The starting design was a 115-residue nanobody set against a bacterial TfoX N-terminal domain-containing protein. Everything said here about structure and binding came from computational prediction, not measurement.

Target sequence: MAYDEGLEVRIEEALAGREVTKKQMFGGLCFLDRGNMLCGIVKDGRLMLRVGKEAYESVLARPQVVKMDFTGKPMTGLVYIEPAGFEEDRDLKAWLELGLAFTGSLPDK

Starting nanobody: QLQLVESGGGLVQAGGSMRLSCAASRNLDDYITGWHRQAPGKQRELVAKIVFMIEEYADSVKGRFTISRDNTKNTVYLQMNSLKVEDTAVYYCAAVNGLTRRTYWGQGTQVTVSS

This is the structural model for those sequences.
Amino acid sequence: MAYDEGLEVRIEEALAGREVTKKQMFGGLCFLDRGNMLCGIVKDGRLMLRVGKEAYESVLARPQVVKMDFTGKPMTGLVYIEPAGFEEDRDLKAWLELGLAFTGSLPDK
Amino acid sequence: QLQLVESGGGLVQAGGSMRLSCAASRNLDDYITGWHRQAPGKQRELVAKIVFMIEEYADSVKGRFTISRDNTKNTVYLQMNSLKVEDTAVYYCAAVNGLTRRTYWGQGTQVTVSS
């Protein structure tokens, strides 16, 4: 198993009724909102979430949020969330809605 | 330990195209990967980076360069189109482990763009 299948089900349920597809990649699973990457499940159990440049700094200040860096350069608009940050389904759904607010602003792919 | 080996560099005329490859010694799952370059007398600068489906580019290369990754081959690519003399540099592949933040670098490949 390359990713947490329990978290996959939780995400599927939180996104029920939306035009969301899945793509397995990088040892994990990405969820796409109308072809735009919304979030991903990574091997270590973290949630990768796309929040966009405008929300980025405020989201980084929240507990359980970890910056994604490449050689000291951030993946701006993209964060990891530690499992403790979405233990409750209501918290997971809140994170996903924040991501959907950003992907909802993007054209269909 | 992760080893990265770049290839595909060389001499190309301005306006031309070139594709760089970066072969990893093992699976790149959980790695953020990308390319830097260093021109003579200048600081190393980010060119492009990729994780999952998210690609980010330096402003100077947007619209001309495309980063991609083939996980079945453990390889990162940089397609460079509409090359300019200013793109002349040593190009370095890098990979950062998302969990440990450990960084790995290749030895670099020379790209020379002639006018």

Numbering runs sequentially along each chain, not by an antibody scheme. The nanobody gripped two target loops. Its I32, H36, L46, K49, A94 and V96 surrounded target F70 on one, while its D29 and F52 met target F26 on the other. In each round, mutations were made in the best design so far, the template.

## Round 1: D30→S and V96→K

With D30→S and V96→K, the predicted association deteriorated, and the template stayed. Binder K96 formed a salt bridge with target D69 but gave up valine's packing on T71. In CDR1, serine lost the aspartate's contact with target K43 and only grazed F26. Either loss may have outweighed the new charge pair.

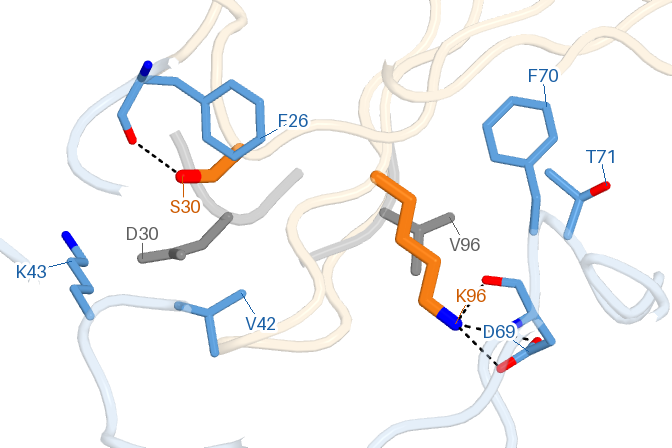
V96→K and D30→S, with old side chains gray, new ones orange, and target residues including F26, K43, D69 and F70 blue. The close-ups each come from a single predicted structure, whose polar contacts are dashed; the text counts only contacts that most of the models share.

## Round 2: N97→D and R101→Y

As for N97→D and R101→Y, the nanobody ended up binding better in the prediction, and both were kept. The contacts offered little explanation. Binder position 97 had no lasting partner before or after, and Y101 traded a salt bridge with target D69 for a brush against V66 and K67. Elsewhere, binder D30 gained a hydrogen bond to the target's K43 backbone.

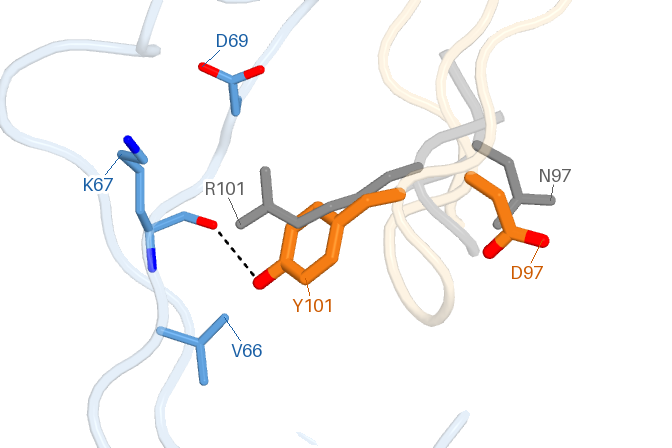
R101→Y and N97→D with target V66, K67 and D69.

## Round 3: M53→D and V96→K

When M53→D and V96→K were made, computed binding went up, giving a new template. The pose shifted, and CDR2 position 53 left the hydrophobic target residues M25 and L32 for salt bridges with R50 and K109. Binder K96 again paired with target D69. Since that lysine had also appeared in a losing variant, the aspartate may have made the difference, but neither was tested alone.

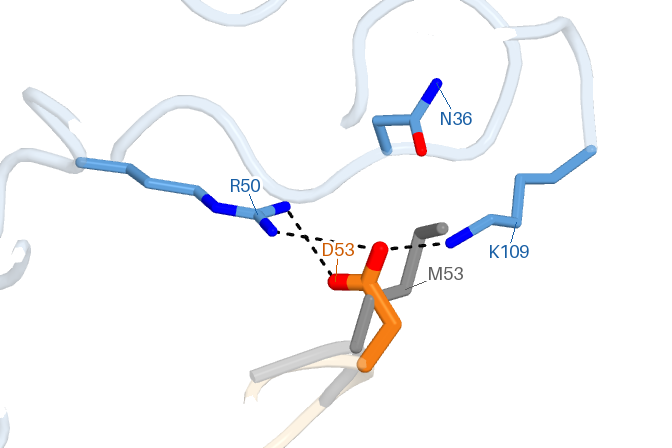
M53→D with target N36, R50 and K109, the old binder laid onto the new pose.

## Round 4: K49→E and T103→E

Built from that template, the variant with K49→E and T103→E was predicted to be much the weaker binder. Binder K49 had lain against target F70 and M75 while hydrogen bonding to the K73 and P74 backbone. Glutamate, which cannot donate such bonds, exchanged all this for a salt bridge with target K73. Binder position 103 lost only a glancing contact with target T71.

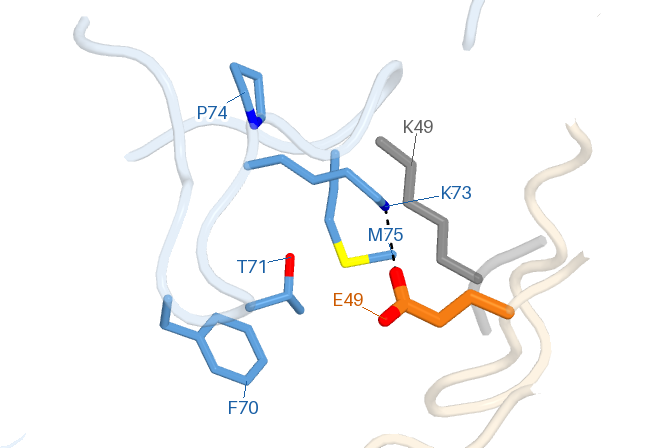
K49→E with target F70, K73, P74 and M75.

## Round 5: I32→M and F52→M

All told, the variant with I32→M and F52→M bound more weakly in the model. Both binder positions lost target F26, and position 52 also lost M48 while picking up L32. Methionine preserved the hydrophobic character, so shape or rigidity probably mattered at one or both sites.

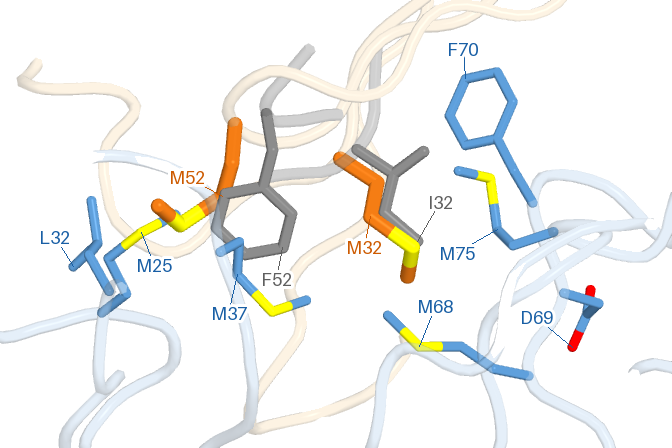
F52→M and I32→M with target M25, L32, M37, M68, F70 and M75.

## Round 6: D30→H and Y101→V

With D30→H and Y101→V, the modelled association deteriorated sharply. In the template, binder D30 hydrogen bonded to the backbone of target F26 and G27, and binder Y101 now bonded to target R46. Histidine merely rested on target M25, and valine, short and without a hydroxyl, scarcely reached R46. Two polar anchors thus went together.

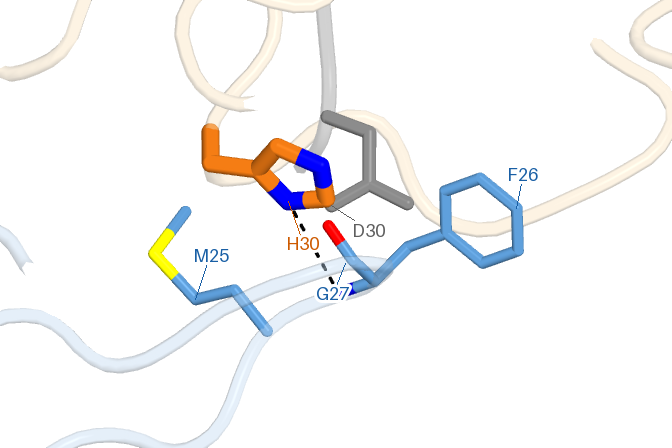
D30→H with target M25, F26 and G27.

## Round 7: D53→F and Y101→R

As for D53→F and Y101→R, predicted binding ended up worse. The pose shifted, with binder F53 lying against target K23, M25, C30 and L32 in place of the salt bridges to R50 and K109. Binder R101 bonded to the target's F70 backbone instead of R46. The new packing apparently could not repay the lost polar contacts.

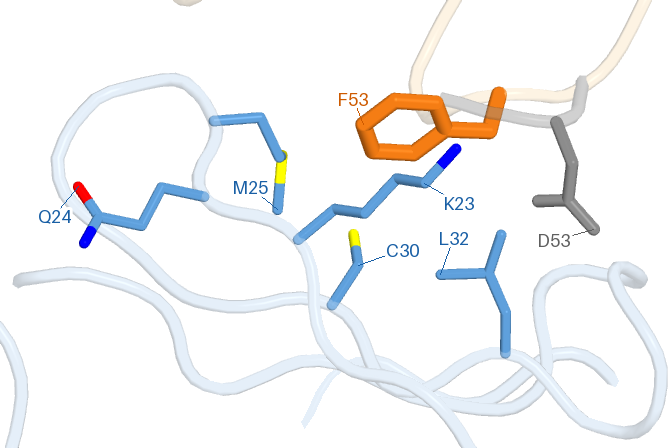
D53→F with target K23, M25, C30 and L32, the old binder laid onto the new pose.

## Round 8: F52→I and G98→P

On making F52→I and G98→P, computed binding fell steeply. The smaller isoleucine kept target M25, F26 and M37 but no longer reached C30 or M48. Proline gained contact with target F26 and F70, though it may also have restricted the CDR3 backbone where glycine had left it free.

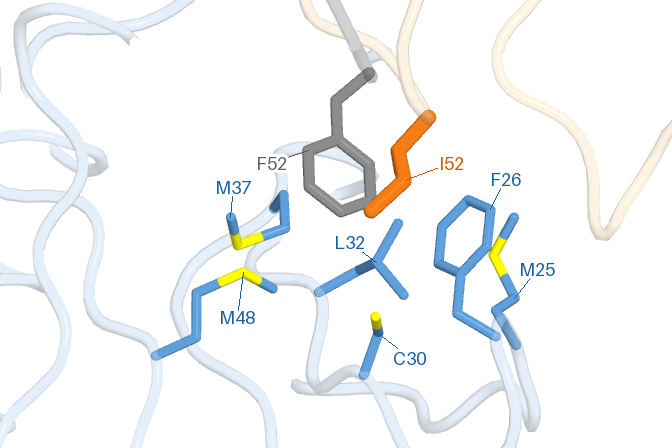
F52→I with target M25, F26, C30, M37 and M48.

## Round 9: G98→L and L99→F

The variant with G98→L and L99→F, built on the round 3 template, was the stronger predicted binder and replaced it. Where glycine had hardly met the target, L98 packed against target M48 and M68 and made a backbone hydrogen bond to Y80. Binder position 99 gave up a backbone bond to target K43 and settled its new ring among M25, G27, G28, C30, I41, V42 and M48. Together they seemed to fill a hydrophobic hollow that CDR3 had left unused.

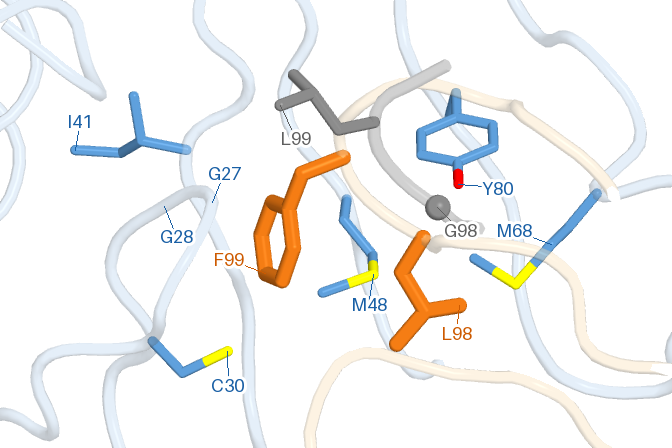
L99→F and G98→L with target G27, G28, C30, I41, M48, M68 and Y80.

## Round 10: D53→L and Y101→G

Overall, the variant with D53→L and Y101→G was expected to bind far more weakly. Leucine swapped the salt bridge with target R50 for contact with M25, and the pose moved. Binder Y101 had by now been hydrogen bonding to target D44 and R46 and leaning on Y80, none of which glycine could do.

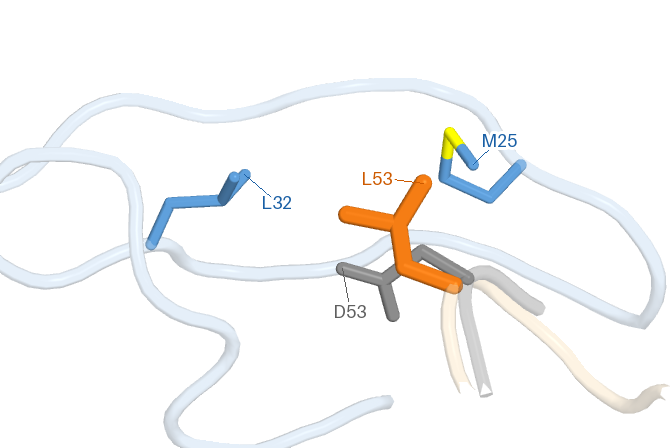
D53→L with target M25 and L32, the old binder laid onto the new pose.

## Round 11: V51→I and F99→P

With V51→I and F99→P, the predicted association weakened. Binder I51 kept target M75 and added F26, but proline touched only F26 in place of phenylalanine's whole set of partners. Emptying that hollow seemed the likelier cost.

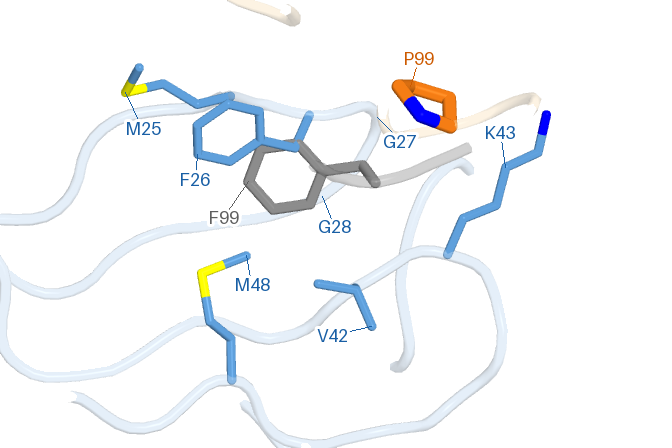
F99→P with target M25, F26, G27, G28, V42 and M48.

## Round 12: F99→L and Y101→R

As for F99→L and Y101→R, the nanobody came out binding far worse in the model. Leucine lay against target F26 and K43 instead of filling the hollow. Arginine made a salt bridge with target D44 but brought its positive charge close to R46, where repulsion may have offset the gain.

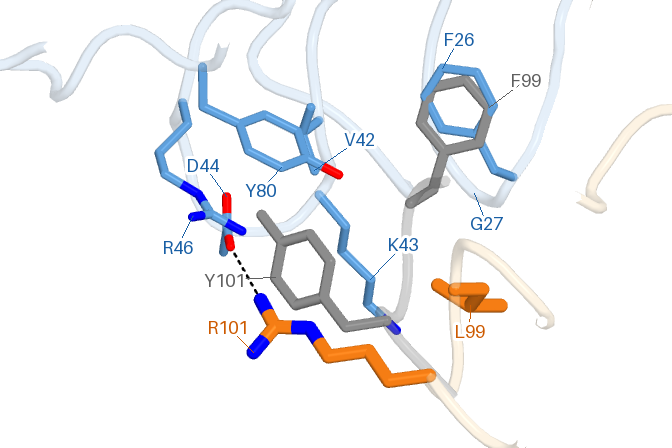
F99→L and Y101→R with target F26, K43, D44, R46 and Y80.

## Round 13: L98→V and Y101→N

Making L98→V and Y101→N sent computed binding a long way down. Valine kept the backbone bond to target Y80 but traded M48 and M68 for F26, and neighbouring binder F99 lost target I41 and M48. Asparagine, though polar, found no stable partner, perhaps for lack of tyrosine's reach.

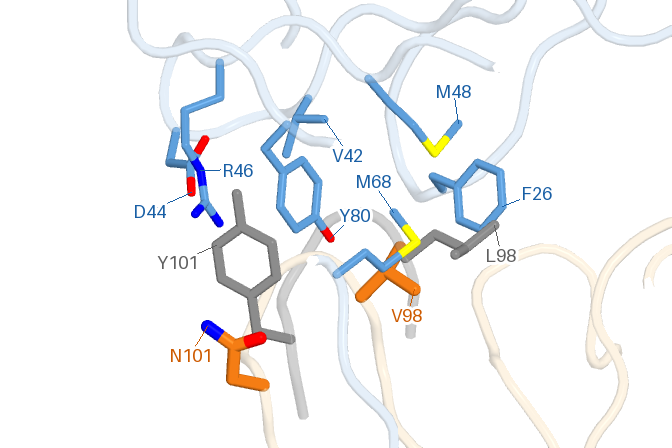
L98→V and Y101→N with target F26, D44, R46, M48, M68 and Y80.

## Round 14: T33→W and K49→L

Derived from the same template, the variant with T33→W and K49→L was the weaker predicted binder. Tryptophan, like threonine, only skimmed target F70. Leucine preserved lysine's packing on target F70 and M75 but lost the bond to the P74 backbone, and binder E56 lost its bond to the target's T76 backbone. This suggested that lysine's amino tip mattered as well as its stem.

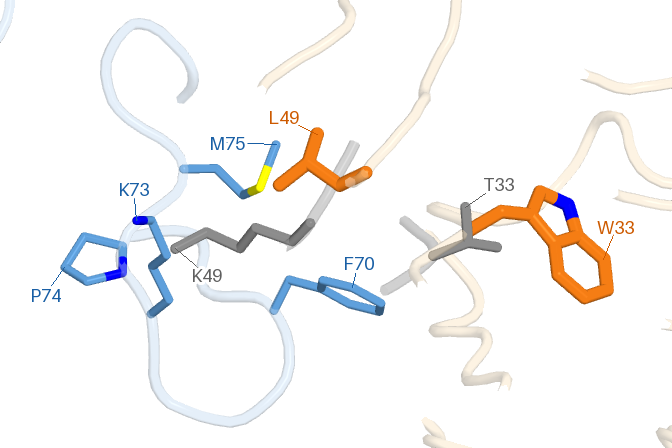
K49→L and T33→W with target F70, K73, P74 and M75.

## Round 15: I32→M and Y101→R

All told, the variant with I32→M and Y101→R was predicted to bind much more weakly. Methionine retained isoleucine's partners and added target D69. Arginine again paired with target D44 close to the like-charged R46, and binder L98 came away from target M48 and M68. The contacts pointed more toward disruption of CDR3 than of CDR1.

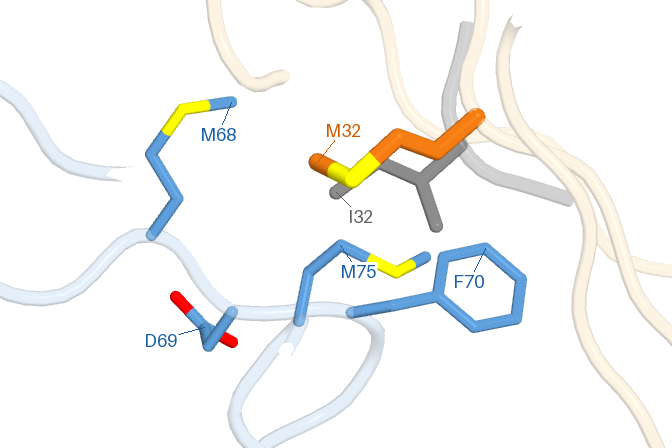
I32→M with target M68, D69, F70 and M75.

## Round 16: F52→Y and E56→K

With F52→Y and E56→K, the computed association deteriorated severely. No reliable pose emerged, so only the old contacts could be read. Binder F52 had sat against target M37 and L78, where a hydroxyl might be unwelcome. Binder E56 had hydrogen bonded to the backbone and side chain of target T76, an acceptor's role that lysine could not fill.

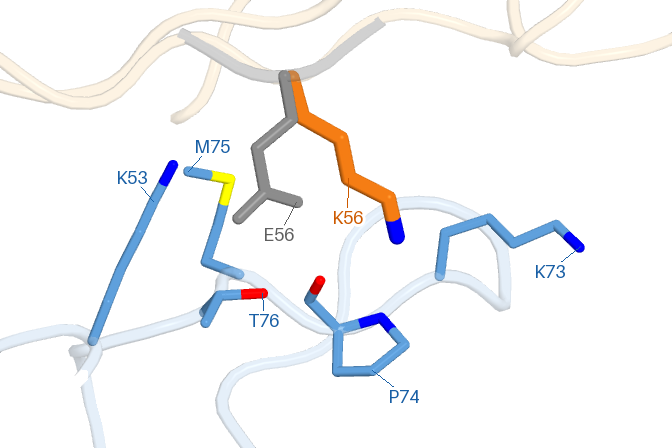
E56→K with target K53, K73, M75 and T76, the variant laid onto the earlier design's pose.

## The final design

The best design was the round 9 template, carrying M53→D, V96→K, N97→D, G98→L, L99→F and R101→Y. It was predicted to bind far better than the start, with a confidently modelled interface.

Final nanobody: QLQLVESGGGLVQAGGSMRLSCAASRNLDDYITGWHRQAPGKQRELVAKIVFDIEEYADSVKGRFTISRDNTKNTVYLQMNSLKVEDTAVYYCAAKDLFTYRTYWGQGTQVTVSS

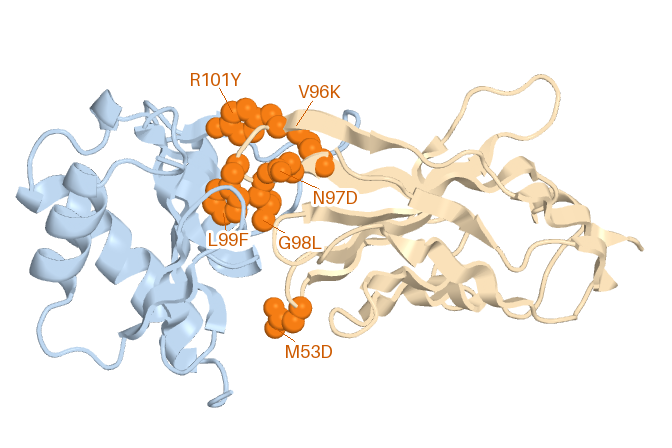
The whole final complex, with the target pale blue, the binder pale orange, and side chains that differ from the start as orange spheres.

Because mutations came in pairs, the preferences at single positions remain inferences. The predictions favored a hydrophobic core, with binder L98 reaching target M48 and M68 and an aromatic F99 in the hollow by C30, I41 and V42. Alongside it, binder F52 lay on target M37 and L78, while binder I32, H36, L46 and K49 enclosed target F70.

Around that core they favored matched polar groups on the binder: D53 for target R50, K96 for target D69, D30 for the target's F26 and G27 backbone, K49 for its P74 backbone, and E56 for its T76. At binder position 101 they preferred tyrosine, long and neutral, which could bond to both target D44 and R46.

The binder changes to avoid, on this evidence, were arginine or a short side chain at 101, a hydrophobic residue at 53, smaller residues at 98 and 99, and charge reversal at 49 or 56. Even conservative replacements of I32 or F52 appeared only in variants with weaker predicted binding.